An antibody Fv against a Bacillaceae DUF3906 protein

The starting design was an antibody Fv modelled against a DUF3906 domain-containing protein from Bacillaceae, possibly just one domain of it. All structures and binding outcomes described here were computed, and none was measured.

Target: MNTYRIQMNCGQIAYLCDFFSQYEDEQIQTVLLSANRVQAVFEAKTPLDIEEAVKHLKQVFQLSKFGPGLYFTIKNM

Starting design: VH: QVQLQESGPGLVKPSETLSLTCTVSGSPLSLLTIHWVRQPPGKGLEGLGVIYVVGNTHYNSALMSRVTISKDNSKSQVSLKMSSLTAADTAVYYCARGNDSKGFQVWGQGTTVTVSS VL: DIQMTQSPSSLSASLGDRVTISCSASQGIGNYLNWYQQKPDGTVKLLIYYTSRLYSGVPSRFSGSGSGTDYTLTISSLQPEDIATYYCQQDLGYIYTFGGGTKLEIK

Binder residues carry HC (heavy chain) or LC (light chain), and unprefixed residues belong to the target. Numbering runs sequentially along each chain rather than by an antibody scheme.

The heavy chain lay across a target helix and the strand after it. HC Thr33, HC Asn99 and HC Asp100 hydrogen-bonded to Asp18 on the helix, while HC Ser27 and HC Arg97 bonded to Gln22 on the strand. The light chain gathered around Lys65 in a nearby loop, with LC Tyr94 resting against Tyr15 and Phe66. Each mutant was made from the running best, initially this design, and ranked against it.

Mutant 1. HC Val53Tyr + HC Asp100Phe + LC Gly93Trp ranked far lower. HC Val53 had rested on Cys17, HC Asp100 had bonded through its backbone to Asp18, and LC Gly93 had grazed Lys65. Three new aromatic rings may have crowded the interface, but the mutant could not be placed reliably enough to tell.

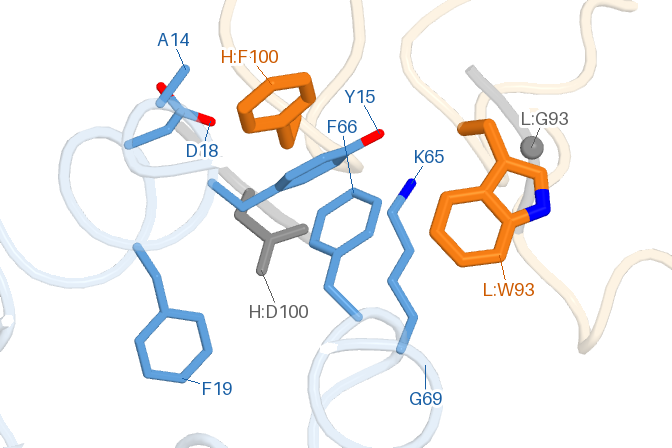
HC Asp100Phe and LC Gly93Trp near Tyr15, Asp18, Phe19, Lys65 and Phe66, with old side chains gray, new ones orange and target residues blue. Throughout, dashed lines are the polar contacts of just the one model drawn; the text goes by what most predictions agree on, which may be fewer bonds.

Mutant 2. HC Tyr52His + HC Val53Ile + HC Asp100Ser ranked lower. The original residues had touched Asp18, Cys17 and Phe19. Serine removed a negative charge close to Asp18, which might have been expected to help, but the pose was too uncertain to explain the result.

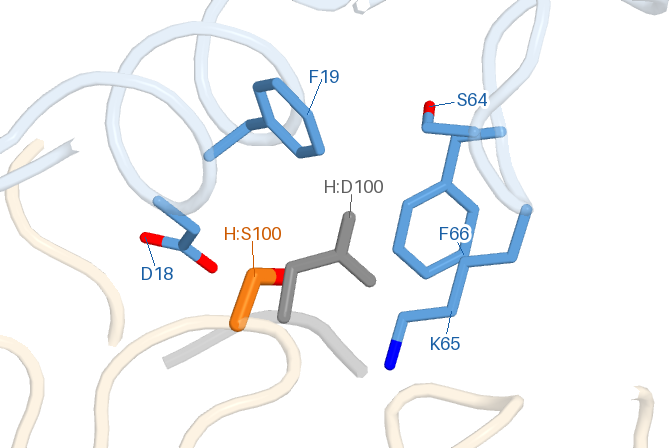
HC Asp100Ser near Asp18, Phe19 and Lys65.

Mutant 3. With HC Ser27Gln + HC Asn99Arg, the ranking was essentially unchanged, and the starting design stayed. HC Gln27 kept the hydrogen bond to Gln22. HC Arg99 traded bonds to Ser21 and the Asp18 backbone for one to the Gln22 backbone, and HC Asp100 lost its bond to Asp18. This polar edge seemed to tolerate more than one arrangement.

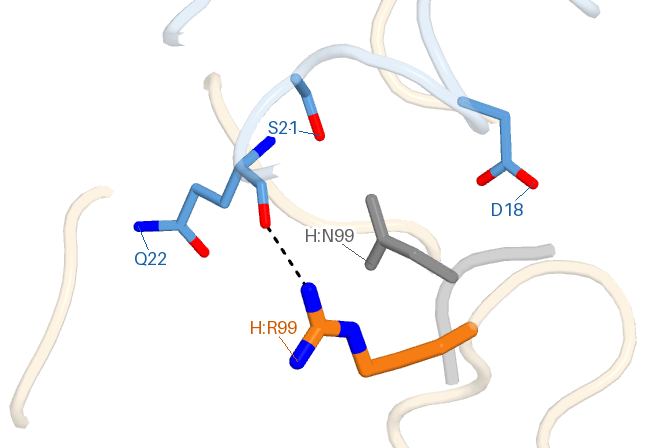
HC Asn99Arg with Asp18, Ser21 and Gln22.

Mutant 4. HC Asn56Tyr + HC Asn99Pro + LC Tyr32Phe ranked far lower. HC Asn56 had only brushed Ala14. Proline could not donate the hydrogen bonds HC Asn99 had offered, and phenylalanine lacked the hydroxyl that LC Tyr32 directed at the Lys65 backbone. Either loss could have mattered, though no dependable pose emerged.

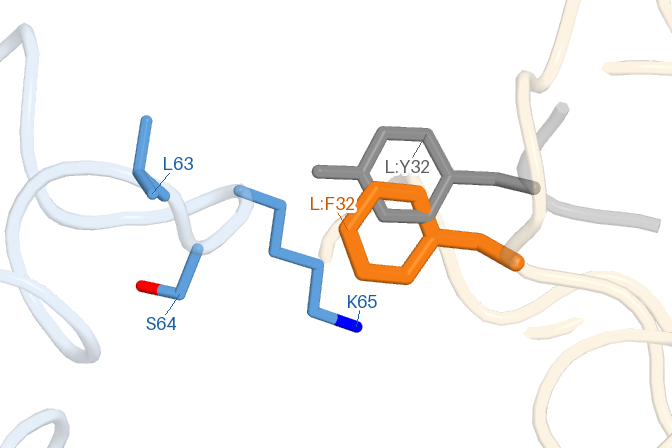
LC Tyr32Phe beside Ser64 and Lys65.

Mutant 5. HC Asn56Tyr + HC Lys102Met + LC Tyr32Asp also ranked lower, and its placement was uncertain. Methionine removed a positive charge near Glu24. Aspartate offered Lys65 an opposite charge but gave up the ring that had lain against it, perhaps a poor exchange.

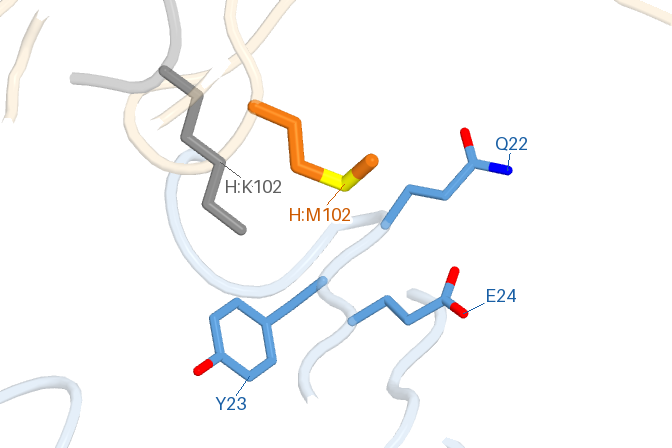
HC Lys102Met near Tyr23 and Glu24.

Mutant 6. HC Tyr52Asn + HC Val54Lys fell far lower in the ranking. HC Tyr52 had leaned on Asp18, and HC Val54 on Ala14 and Cys17. A long, charged lysine plausibly suited that small nonpolar patch badly, but there was no trustworthy pose to confirm it.

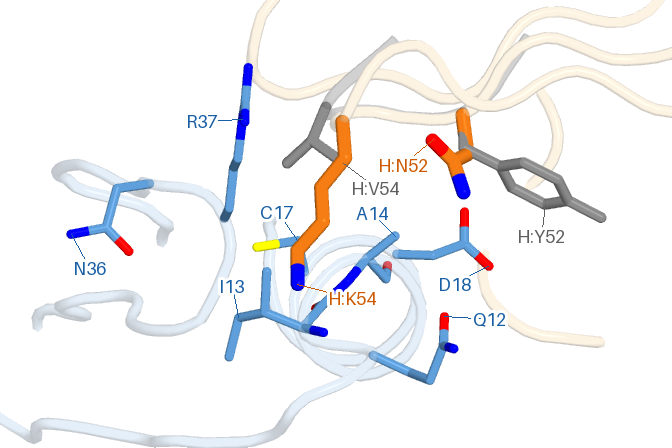
HC Val54Lys and HC Tyr52Asn, laid onto the earlier design's pose, near Ala14, Cys17 and Asp18.

Mutant 7. HC Tyr52Asn + LC Leu92Arg ranked far higher and became the running best. HC Asn52 touched Ala14 instead of Asp18, while LC Arg92 only skimmed Lys65 and Phe66. HC Asp100 gained a backbone-to-backbone bond with Asp18, and bonds from HC Ser27 to Gln22 and HC Leu31 to Ser21 disappeared. These contacts did not explain so large a gain. The shared HC Tyr52Asn did suggest that lysine had been the liability in mutant 6.

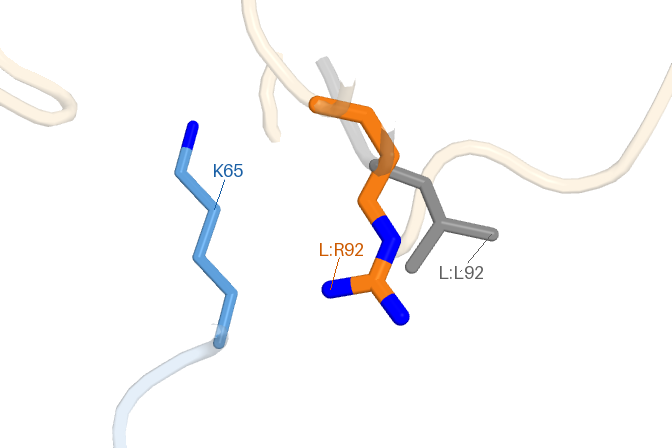
LC Leu92Arg beside Lys65.

Mutant 8. HC Leu31Trp + LC Tyr32Ser + LC Tyr94Asn ranked far lower. HC Trp31 reached Cys17, Leu32 and Ala35, but LC Ser32 let go of Lys65, and LC Asn94 lost both the packing and the hydrogen bond with Tyr15. The binder shifted on the target, possibly because one side had gained bulk while the other lost two supporting rings.

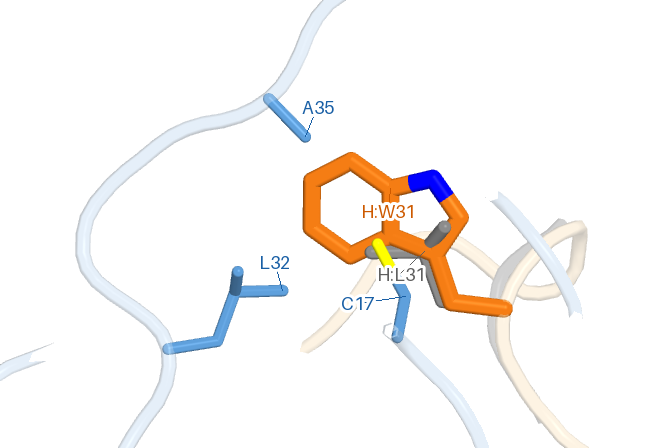
HC Leu31Trp with Cys17, Leu32 and Ala35, the old binder laid onto the new pose.

Mutant 9. HC Asp100Gln + LC Arg92Asp ranked lower. In the running best, HC Asp100 had formed a salt bridge with Lys65 and backbone bonds with Asp18. Glutamine lost these, and the LC Asp91 backbone lost its bond to Lys65. LC Asp92 made its own salt bridge to that lysine, but relocating the acid apparently did not compensate.

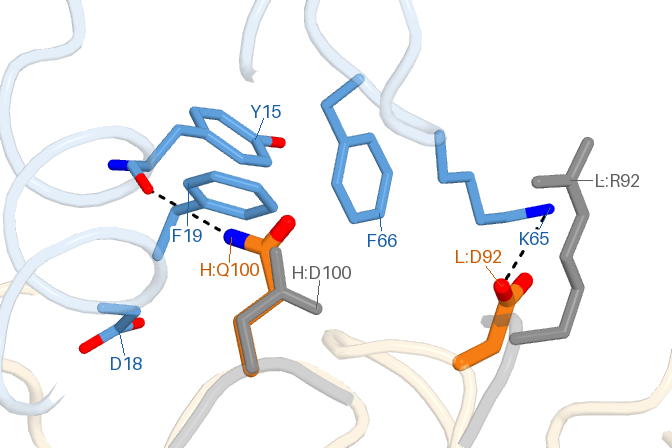
HC Asp100Gln and LC Arg92Asp among Asp18, Phe19, Lys65 and Phe66.

Mutant 10. HC Asn52Tyr + HC Asn99Ser ranked higher and was carried forward. The restored tyrosine covered Ala14, Tyr15 and Asp18, and the smaller HC Ser99 bonded to Gln22 but no longer to Ser21. HC Thr33 and HC Val54 gained packing along the helix, which may have outweighed the hydrogen bonds lost by HC Arg97 and LC Tyr94. Of the swaps from mutant 7, only LC Leu92Arg remained.

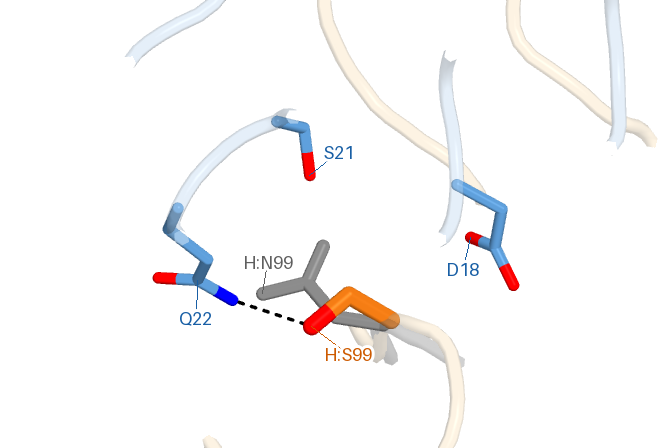
HC Asn99Ser with Asp18, Ser21 and Gln22.

Mutant 11. The ranking moved lower with HC Asp100Ile + HC Gln105Asp + LC Gly93Leu. HC Ile100 nestled among Asp18, Phe19, Lys65 and Phe66 but could not form the salt bridge. HC Asp105 kept the bond to Gln22, and LC Leu93 made little contact. HC Thr33 lost its hold on Asp18, so nonpolar packing seemed a poor substitute for the polar network.

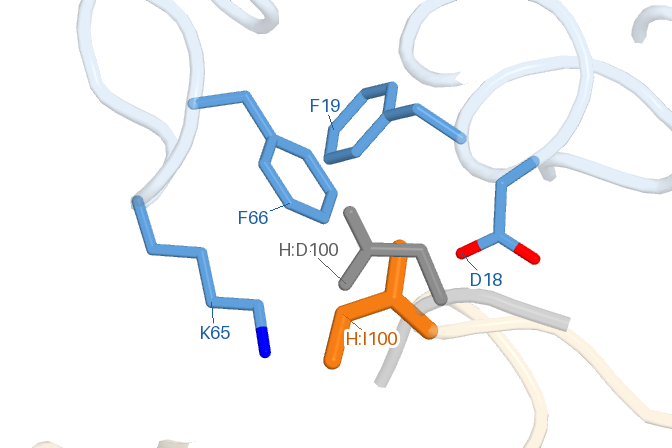
HC Asp100Ile among Asp18, Phe19, Lys65 and Phe66.

Mutant 12. HC Phe104Leu + LC Arg53His + LC Asp91Asn ranked higher, giving a new running best. Neither of the first two positions consistently touched the target, and LC Asn91 kept the backbone bond to Lys65. HC Arg97, HC Ser99 and HC Asp100 gained packing against Gln22, Asp18 and Lys65 respectively, though HC Ser99 lost its bond to Gln22. The benefit may have come indirectly through loop positioning, and no single swap could be credited.

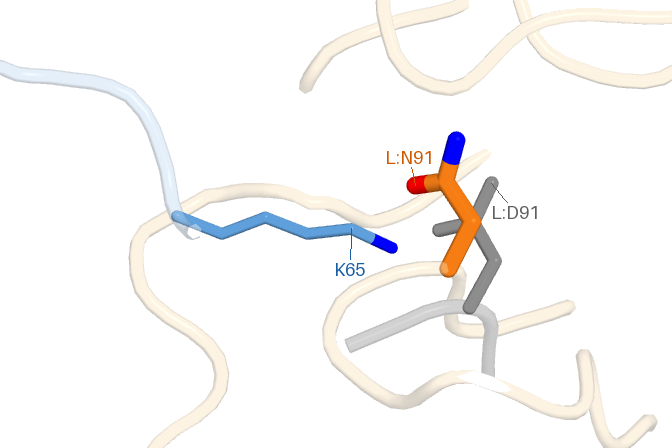
LC Asp91Asn beside Lys65.

Mutant 13. HC Leu31His + HC Ser99Ala + HC Ser101Tyr ranked far lower. HC His31 added a bond to the Leu33 backbone, but HC Ala99 drew back from Asp18, and HC Tyr101 lost the serine's bond to the Phe19 backbone. The salt bridge from HC Lys102 to Glu24 also broke, suggesting that HC CDR3 had been unseated.

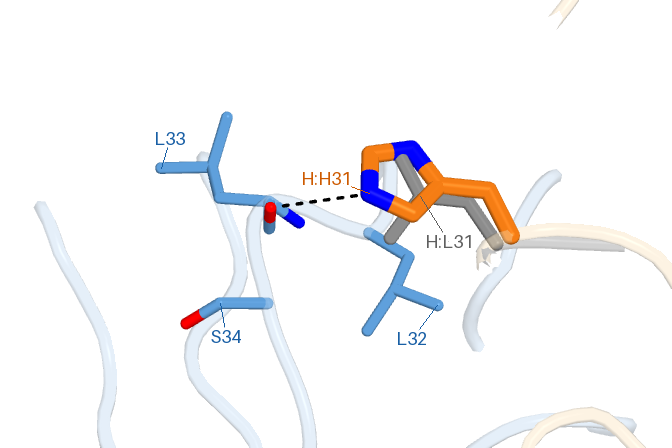
HC Leu31His beside Leu32, Leu33 and Ser34.

Mutant 14. HC Leu31Tyr + LC Tyr96Asn likewise ranked far lower. HC Tyr31 kept the contact with Leu32 and bonded to the Leu33 backbone, while LC Asn96 lost a light touch on Lys65. HC Thr33 stopped packing against Asp18. These modest changes left the size of the drop unexplained.

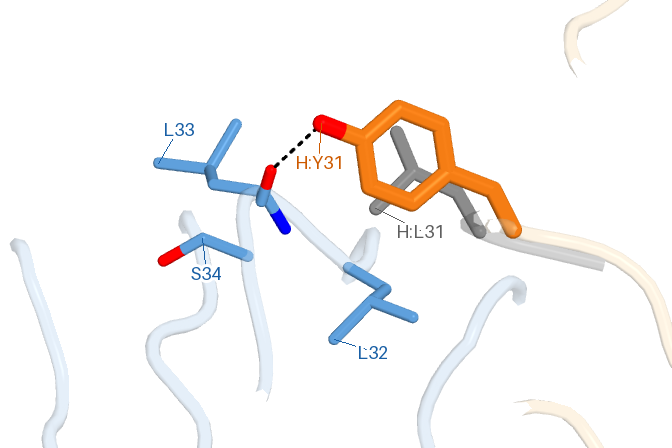
HC Leu31Tyr beside Leu32, Leu33 and Ser34.

Mutant 15. HC Ser101Asp + LC Tyr94Phe came out far lower. LC Phe94 still lay against Tyr15 and Phe66, but HC Asp101 lost the bond to the Phe19 backbone and most contact with Phe19 and Tyr23. A charged aspartate cannot donate a side-chain hydrogen bond to a carbonyl, making it the likelier cause. Packing by HC Thr33, HC Tyr52 and HC Arg97 was lost too.

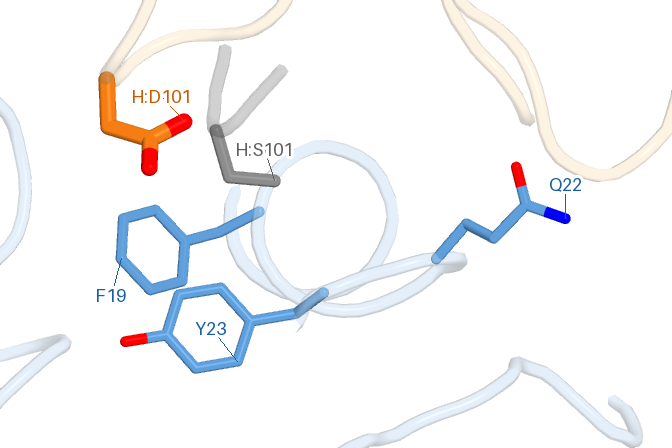
HC Ser101Asp near Phe19, Gln22 and Tyr23.

Mutant 16. HC Ser99Leu + HC Asp100Tyr + LC Asn91Asp ranked far lower. HC Tyr100 made extensive contact from Tyr15 across to Phe66 and bonded to Ser64, yet gave up the Lys65 salt bridge. HC Leu99 only grazed the target, HC Ser101 came off Phe19, and LC Asp91 kept its backbone bond. Filling one site had apparently cost the fit next door.

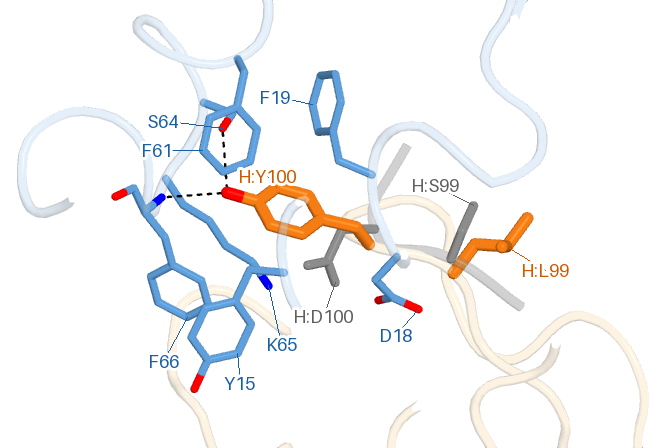
HC Asp100Tyr and HC Ser99Leu with Tyr15, Asp18, Phe19, Ser64, Lys65 and Phe66.

Mutant 17. HC Ser101Thr + LC Tyr49Asn ranked lower. Threonine preserved the serine's contacts with Phe19 and Tyr23, and the LC framework position had no lasting target contact before or after. The LC Gly93 backbone lost its bond to Lys65, hinting at an indirect effect that could not be assigned to either swap.

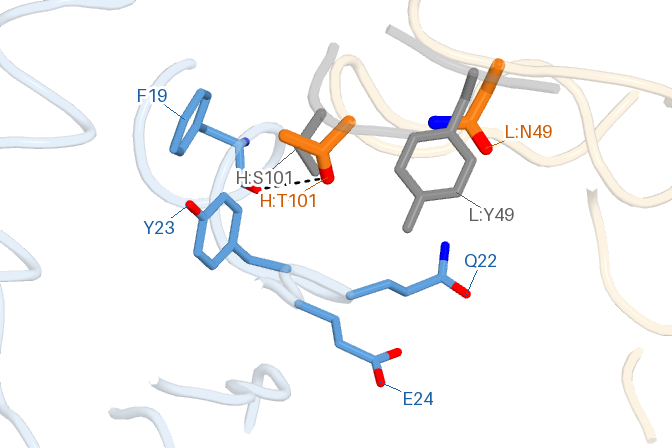
HC Ser101Thr and LC Tyr49Asn, with target residues Phe19, Gln22, Tyr23 and Glu24.

Mutant 12 was the best overall, ranking far higher than the start, with a confidently predicted interface. It carried HC Asn99Ser + HC Phe104Leu + LC Arg53His + LC Asp91Asn + LC Leu92Arg.

Final design: VH: QVQLQESGPGLVKPSETLSLTCTVSGSPLSLLTIHWVRQPPGKGLEGLGVIYVVGNTHYNSALMSRVTISKDNSKSQVSLKMSSLTAADTAVYYCARGSDSKGLQVWGQGTTVTVSS VL: DIQMTQSPSSLSASLGDRVTISCSASQGIGNYLNWYQQKPDGTVKLLIYYTSHLYSGVPSRFSGSGSGTDYTLTISSLQPEDIATYYCQQNRGYIYTFGGGTKLEIK

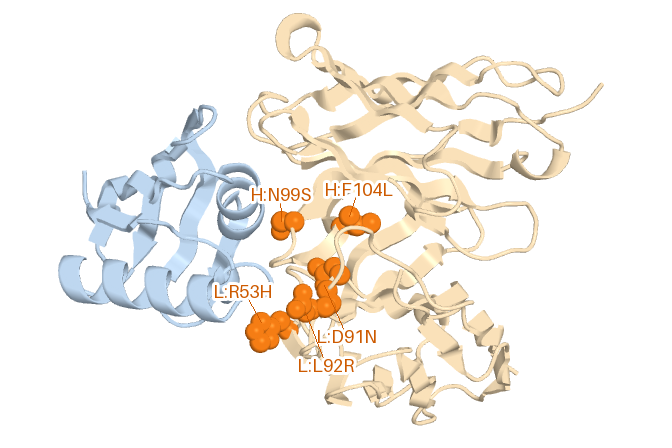
The whole final complex, with the target pale blue, the binder pale orange and side chains that differ from the start as orange spheres.

The predictions favored a binder that spanned the helix around Asp18 and the loop at Lys65, although every swap was tested in company, so preferences at single positions remain inferences. On the helix, they favored HC Thr33 bonding to Asp18, an aromatic HC Tyr52 over Ala14 and Tyr15, and compact nonpolar HC Val53 and HC Val54 against Ile13, Ala14 and Cys17. In HC CDR3, they favored small hydroxyl side chains, with HC Ser99 by Asp18 and HC Ser101 bonding to the Phe19 backbone. Between these, the acidic HC Asp100 paired with Lys65, and every mutant that replaced it ranked lower, despite its closeness to Asp18. HC Gln105 and HC Lys102 supplied polar partners for Gln22 and Glu24.

In the light chain, the predictions favored LC Tyr32 against Lys65, backbone bonds to that lysine from LC Asn91, LC Arg92 and LC Gly93, and a ring at LC position 94 against Tyr15 and Phe66. They disfavored mutants with rings in place of HC Leu31, lysine at HC position 54, bulk or charge at HC position 101, or without the light-chain tyrosines. Extra contact from a larger side chain was a poor guide when it came at the expense of the bonds around Asp18, Phe19 and Lys65.